A phenylalanine, set in a helix near the target's N terminus, is the most distinctive residue of the site considered here. The target is the extradiol ring-cleavage dioxygenase LigAB LigA subunit domain-containing protein from Bacillales, possibly a single domain of it, and the binder is a 91-residue minibinder. All structures and effects on binding below are a computational model's estimates, and none has been measured.

Target sequence: MNGYRINKFLFHLSQREEHQLLFLQGDANLFDDYDLEPEEREAILQCSVTRLHQEGVHPLLLMHLSLIHRMDIRELYRQGI

Starting binder sequence: MDREALRRKLSALRRALERGEFDDELAIEIARIIRRALSRGESAEELAELAAEVLGGASGRHLKIGILFAEYNPRAVPHALDFIKNQKRYQ

Here is the predicted structure of the unmutated complex.
Amino acid sequence: MNGYRINKFLFHLSQREEHQLLFLQGDANLFDDYDLEPEEREAILQCSVTRLHQEGVHPLLLMHLSLIHRMDIRELYRQGI
Amino acid sequence: MDREALRRKLSALRRALERGEFDDELAIEIARIIRRALSRGESAEELAELAAEVLGGASGRHLKIGILFAEYNPRAVPHALDFIKNQKRYQ
């Protein structure tokens, strides 16, 4: 798993409404544009914040991702990010 | 909490960012003021809106998120400021 590509994908996702729309629609081309491997795509889609943090994803980007997934903020805190 | 002090320091941070600079001591002061204001019961939503307004752009959105999470994670605002410091690496 490559934290650099994941960080770049998540940064663009946090800044670009068109990416957020495509993400919520499940558009596979969005992920392909960043050369994300299947396991990276799965971690993002499942909002596996502990796994992503272990691979070097910045905590702020995880906060953005969790809001997109509408994840319970208290659960995010328990996972140590 | 003195909103004007926070506004002045956020404006200074914005001006430094516009010059391609990041003042670590200023960032530490900003984080301390925000934490103190939240501990006194000031609204995280209002502080986050102030930060987004004054800092602007992507940096404003990042700090806003950090402030909204601060109630649950005391490192959230420092994380946001660290991200702003290093954000060119992710662009």

On the target, Phe11 shares a helical stretch with Tyr4, Asn7, Lys8, His12 and Gln15. The rest of the site runs from the loop residue His58 into a helix bearing Pro59, Leu60, Leu61, Met63, His64 and Leu67. Mutations are always in the binder, and each mutant is compared with the parent, the best design up to that point. The first parent is the starting design, which cannot be placed reliably on the target.

Serine in place of both His79 and Tyr90, in the binder's fifth helix, is predicted to be deleterious. Two ring-bearing side chains become small polar ones, but neither mutant nor parent has a dependable pose, so contacts cannot explain the result. The parent is kept.

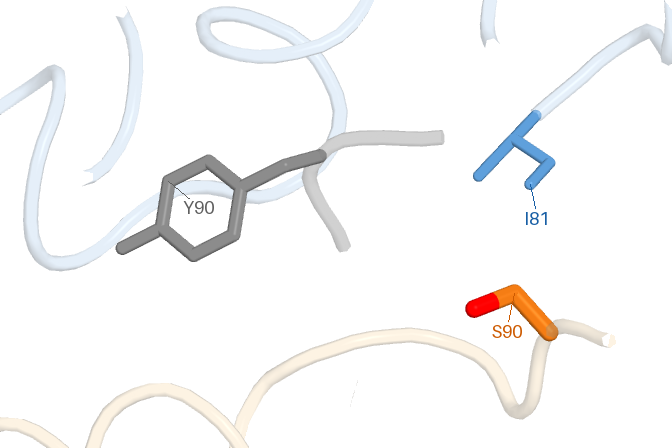
Serine (orange) in place of Tyr90 (gray), with the old binder overlaid on the new pose and target Ile81 in blue. Only one of the repeated predictions is pictured each time, with dashes for its possible hydrogen bonds; the text counts only contacts that most of the models share.

Glutamate in place of Asp82, in the same helix, is predicted to be neutral. The acid gains a methylene group and keeps its charge. The binding mode remains uncertain, and the mutation is not carried forward.

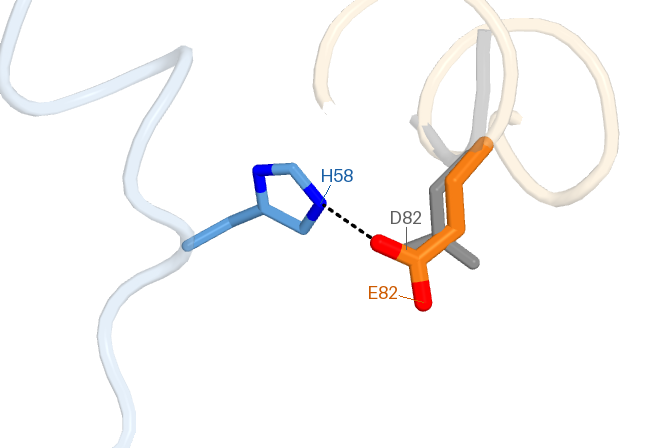
Glutamate in place of Asp82, with target His58.

Asparagine in place of His62, in the fourth helix, is predicted to stabilize the complex greatly. A well-defined pose emerges, with Asn62 hydrogen-bonded to target Gln15 and His64 and resting against Leu60. A short amide can both donate and accept hydrogen bonds, and it probably bridges the two parts of the site in a way the bulkier imidazole cannot. This mutant becomes the parent.

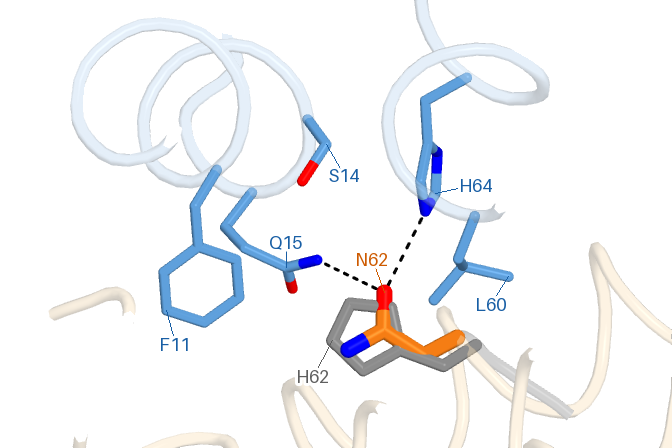
Asparagine in place of His62, among target Phe11, Ser14, Gln15, Leu60 and His64.

Glutamine in place of Asn62 is predicted to be strongly deleterious. The pose that included the bonds to target Gln15 and His64 gives way to an uncertain one. Because the amide is preserved and only lengthened, the position appears to require a particular reach as well as polarity. Asn62 stays.

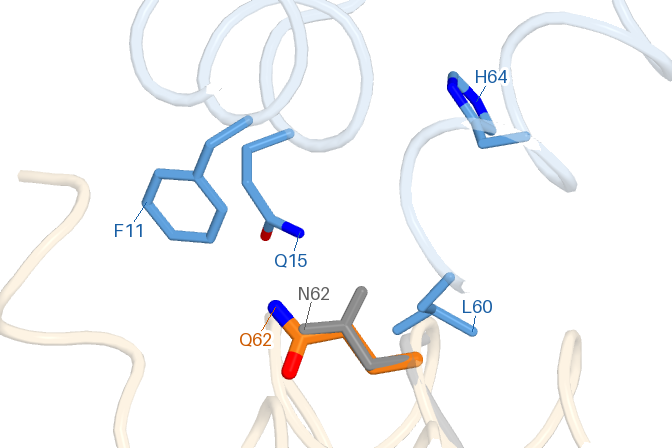
Glutamine in place of Asn62, among target Phe11, Gln15, Leu60 and His64.

Histidine in place of Phe83, together with methionine in place of Tyr90, is predicted to destabilize the complex severely. In the parent, Phe83 nestles among target Phe11, His58, Leu60 and Leu61, while Tyr90 lies against Asn7, Phe11 and His58. The mutant has no reliable placement. A polar ring in a largely hydrophobic pocket could be responsible, as could the loss of the tyrosine's flat face, and both mutations are discarded.

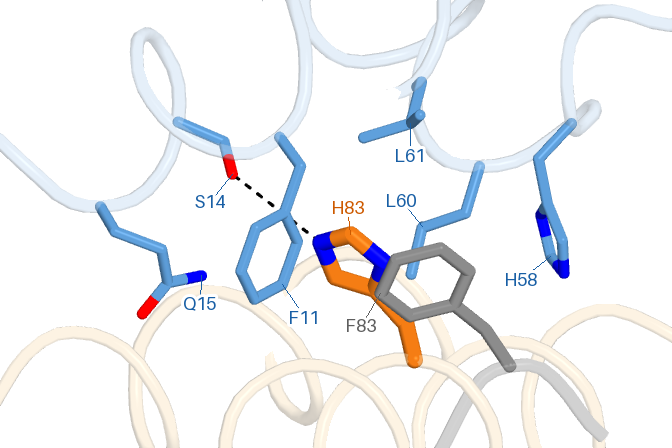
Histidine in place of Phe83, among target Phe11, Ser14, Gln15, His58, Leu60 and Leu61.

Valine in place of Ile65, in the fourth helix, combined with tyrosine in place of Asn73, in the following loop, is predicted to be beneficial. Ile65 touches target Leu60, Met63 and His64, and the smaller valine trades Met63 for Leu67. Tyr73 keeps the asparagine's hydrogen bond to the backbone of target Ile81 and adds packing against Met63, Leu76, Tyr77 and Ile81. Nearby, binder Pro74 meets target Tyr77, and binder His79 leaves Met63 and bonds to the Ile81 backbone. Broader nonpolar coverage may account for the gain, although neither mutation is tested alone. Both pass into the parent.

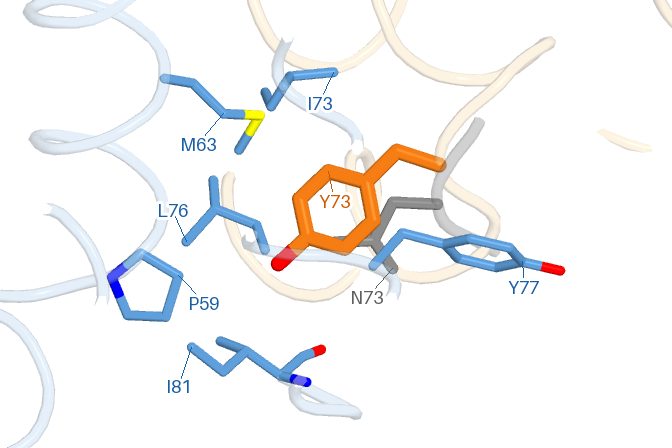
Tyrosine in place of Asn73, with target Pro59, Met63, Ile73, Leu76, Tyr77 and Ile81.

Alanine in place of Gly66, also in the fourth helix, is predicted to stabilize the complex. Glycine only grazes target Met63, whereas the new methyl group sits against it. Binder Ala58 also gains contact with target Gln15, while His79 loses its bond to the Ile81 backbone. Filling a small gap and favoring a helical backbone are both plausible contributions. Ala66 is carried forward.

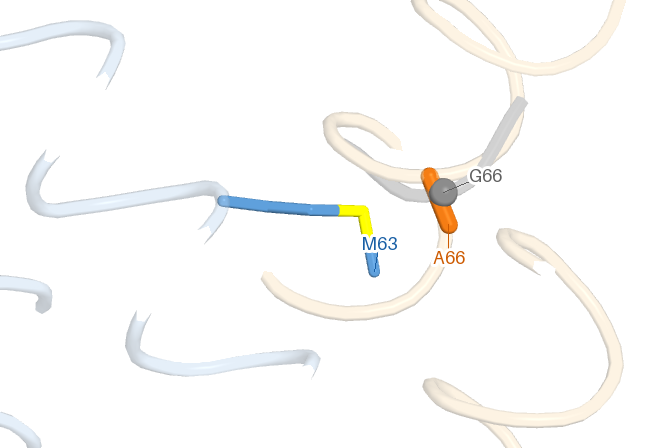
Alanine in place of Gly66, beside target Met63.

Glutamate in place of Arg61, in the fourth helix, along with leucine in place of Tyr90, is predicted to be highly deleterious. The parent's Arg61 lies along target Gln15 and hydrogen-bonds to it. Its Tyr90 now covers target Tyr4, Asn7, Lys8 and Phe11, with a hydrogen bond to Asn7 and another from its backbone to His12. With the charge reversed and the ring removed, the pose becomes uncertain. Either change might suffice, and neither is kept.

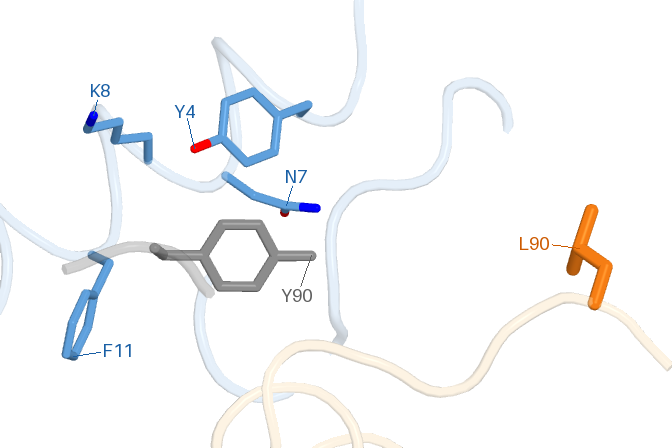
Leucine in place of Tyr90, overlaid on the parent's pose, with target Tyr4, Asn7, Lys8 and Phe11.

Isoleucine in place of Tyr72, at the end of the fourth helix, is predicted to destabilize the complex greatly. Tyr72 has no persistent contact with the target, yet the mutant lacks a dependable pose. The contacts offer no explanation, though the tyrosine may support the binder's own structure. The parent stands.

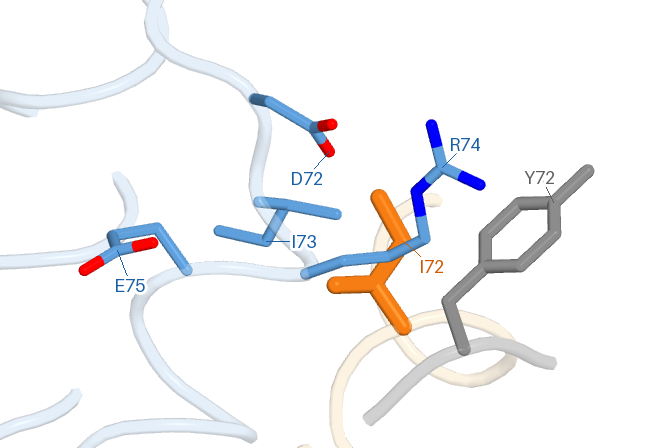
Isoleucine in place of Tyr72, overlaid on the parent's pose, with target Asp72, Ile73, Arg74 and Glu75.

Aspartate in place of His79 is predicted to be strongly deleterious. Both residues touch target Pro59, and the mutant even adds contacts from binder Val65 to Met63 and from Tyr73 to Pro59. The contacts therefore do not explain the loss, but a carboxylate may be costly to desolvate beside a nonpolar proline. His79 is retained.

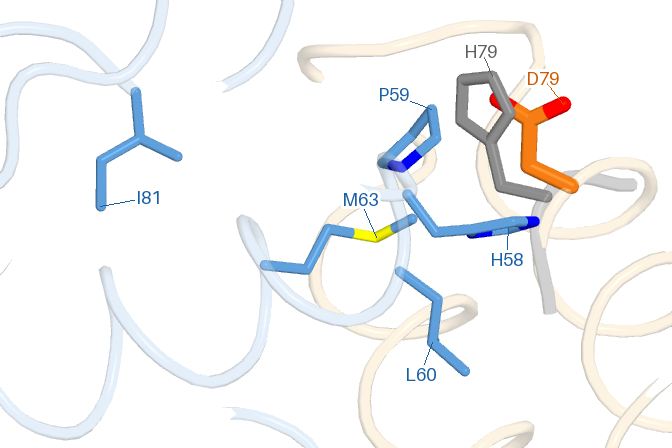
Aspartate in place of His79, with target His58, Pro59, Leu60, Met63 and Ile81.

Glutamate in place of Gln91, the binder's last residue, is predicted to be neutral. A hydrogen bond from its backbone to target His12 is exchanged for contact with Phe11, and binder Phe69 loses touch with Met63. The terminus seems able to accommodate either arrangement, and the parent is unchanged.

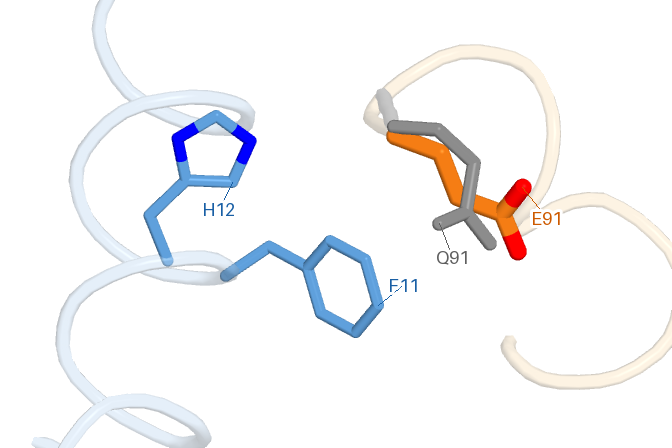
Glutamate in place of Gln91, with target Phe11 and His12.

Aspartate in place of His79, paired with glutamate in place of Gln91, is predicted to destabilize the complex markedly. Asp79 again touches target Pro59 and Glu91 meets Phe11. Binder Val65 gains Met63 and Tyr73 gains Pro59, while Ala66 loses Met63. The single mutants point to Asp79 as the likely cause, and the pair is dropped.

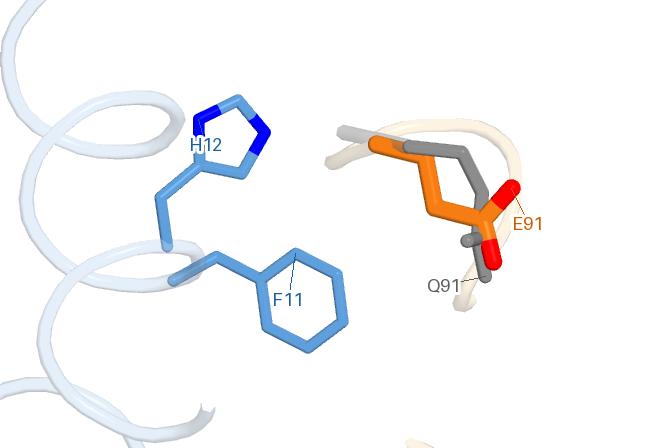
Glutamate in place of Gln91 in the double mutant, with target Phe11 and His12.

Glutamate in place of Arg89, late in the fifth helix, is predicted to be neutral. Both residues hydrogen-bond to target Tyr4 through their backbone, which presumably explains why a charge reversal is tolerated. The parent keeps Arg89.

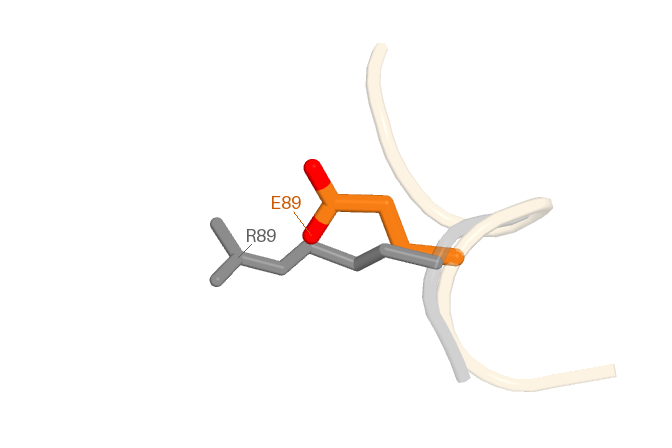
Glutamate in place of Arg89, with no target residue near enough to be drawn.

Valine in place of Tyr72 is predicted to be severely deleterious. Val72 reaches target Arg74, where the tyrosine has no steady partner, so lost contact at this position is not the explanation. Like isoleucine, valine is β-branched and nonaromatic, and it may support this helix end poorly. Tyr72 remains.

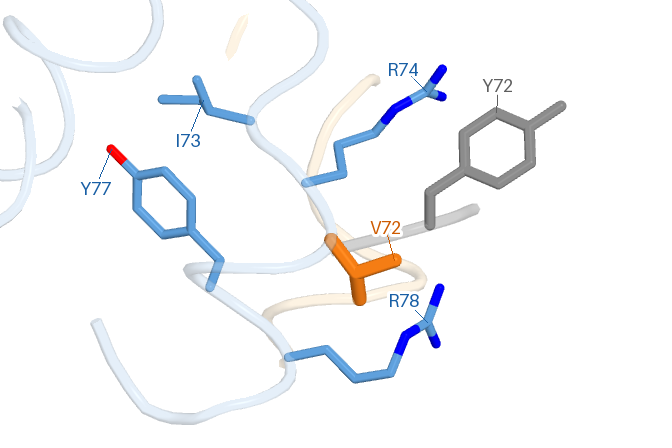
Valine in place of Tyr72, with target Ile73, Arg74, Tyr77 and Arg78.

Lysine in place of Asp82 is predicted to destabilize the complex greatly. Asp82 hydrogen-bonds to target His58, whereas lysine finds no lasting partner. Binder Ala66 also loses Met63, although Tyr73 gains Pro59. The histidine probably favors an acidic acceptor, which is compatible with the neutral glutamate mutant, though that comparison lacks a defined pose. The lysine is not adopted.

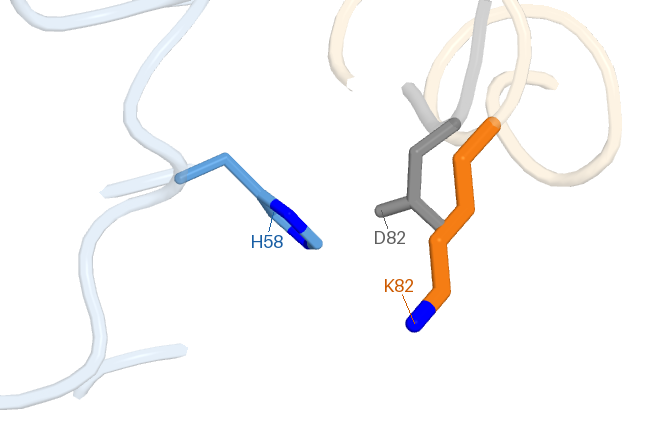
Lysine in place of Asp82, with target His58.

Valine in place of Tyr90 is predicted to be strongly deleterious. The parent's packing against target Tyr4, Asn7, Lys8 and Phe11 and its bond to Asn7 give way to an unreliable pose. This mutant isolates position 90 and suggests that a small aliphatic group cannot replace the broad, hydroxyl-bearing ring. Tyr90 is kept.

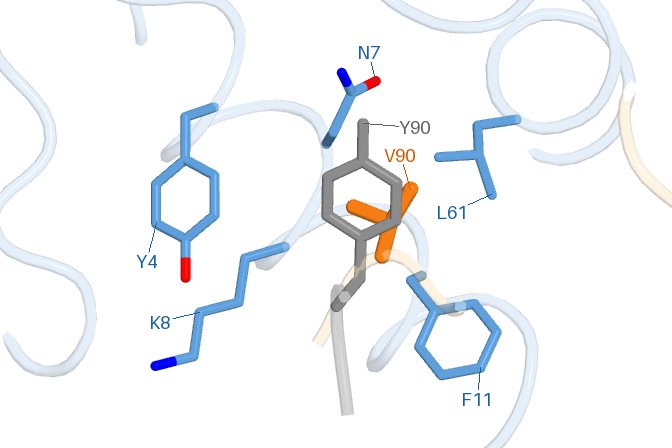
Valine in place of Tyr90, with target Tyr4, Asn7, Lys8, Phe11 and Leu61.

The best design overall carries Asn62, Val65, Ala66 and Tyr73. It has a confidently modelled interface and is predicted to form a far more stable complex than the starting design.

Final binder sequence: MDREALRRKLSALRRALERGEFDDELAIEIARIIRRALSRGESAEELAELAAEVLGGASGRNLKVAILFAEYYPRAVPHALDFIKNQKRYQ

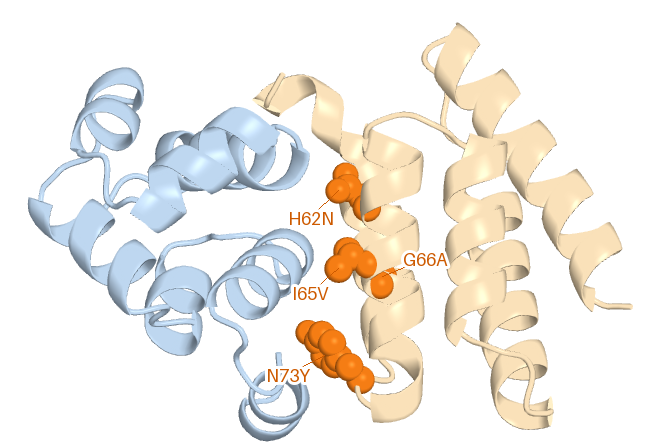
The final complex, with the target in pale blue, the binder in pale orange and the side chains that differ from the start as orange spheres.

For this target, the predictions favor a binder that joins both parts of the site through its fourth and fifth helices. Position 62 calls for the short amide of asparagine between target Gln15 and His64, with binder Arg61 also bonding to Gln15. Position 90 favors tyrosine across target Tyr4, Asn7, Lys8 and Phe11, and position 82 an acid facing His58. Binder Phe83 fills the pocket of target Phe11, His58, Leu60 and Leu61, although neither it nor Arg61 is tested alone. Around target Met63, nonpolar contact is favored, supplied by a small alanine at 66 and by binder Phe69, Tyr73 and Ala76, with Val65 against target His64.

The predictions disfavor histidine or glutamine at 62, aspartate at 79 beside target Pro59, lysine at 82, valine at 90, and β-branched residues at 72, even though Tyr72 makes no steady target contact. Positions 89 and 91 each accept glutamate with no predicted gain or loss.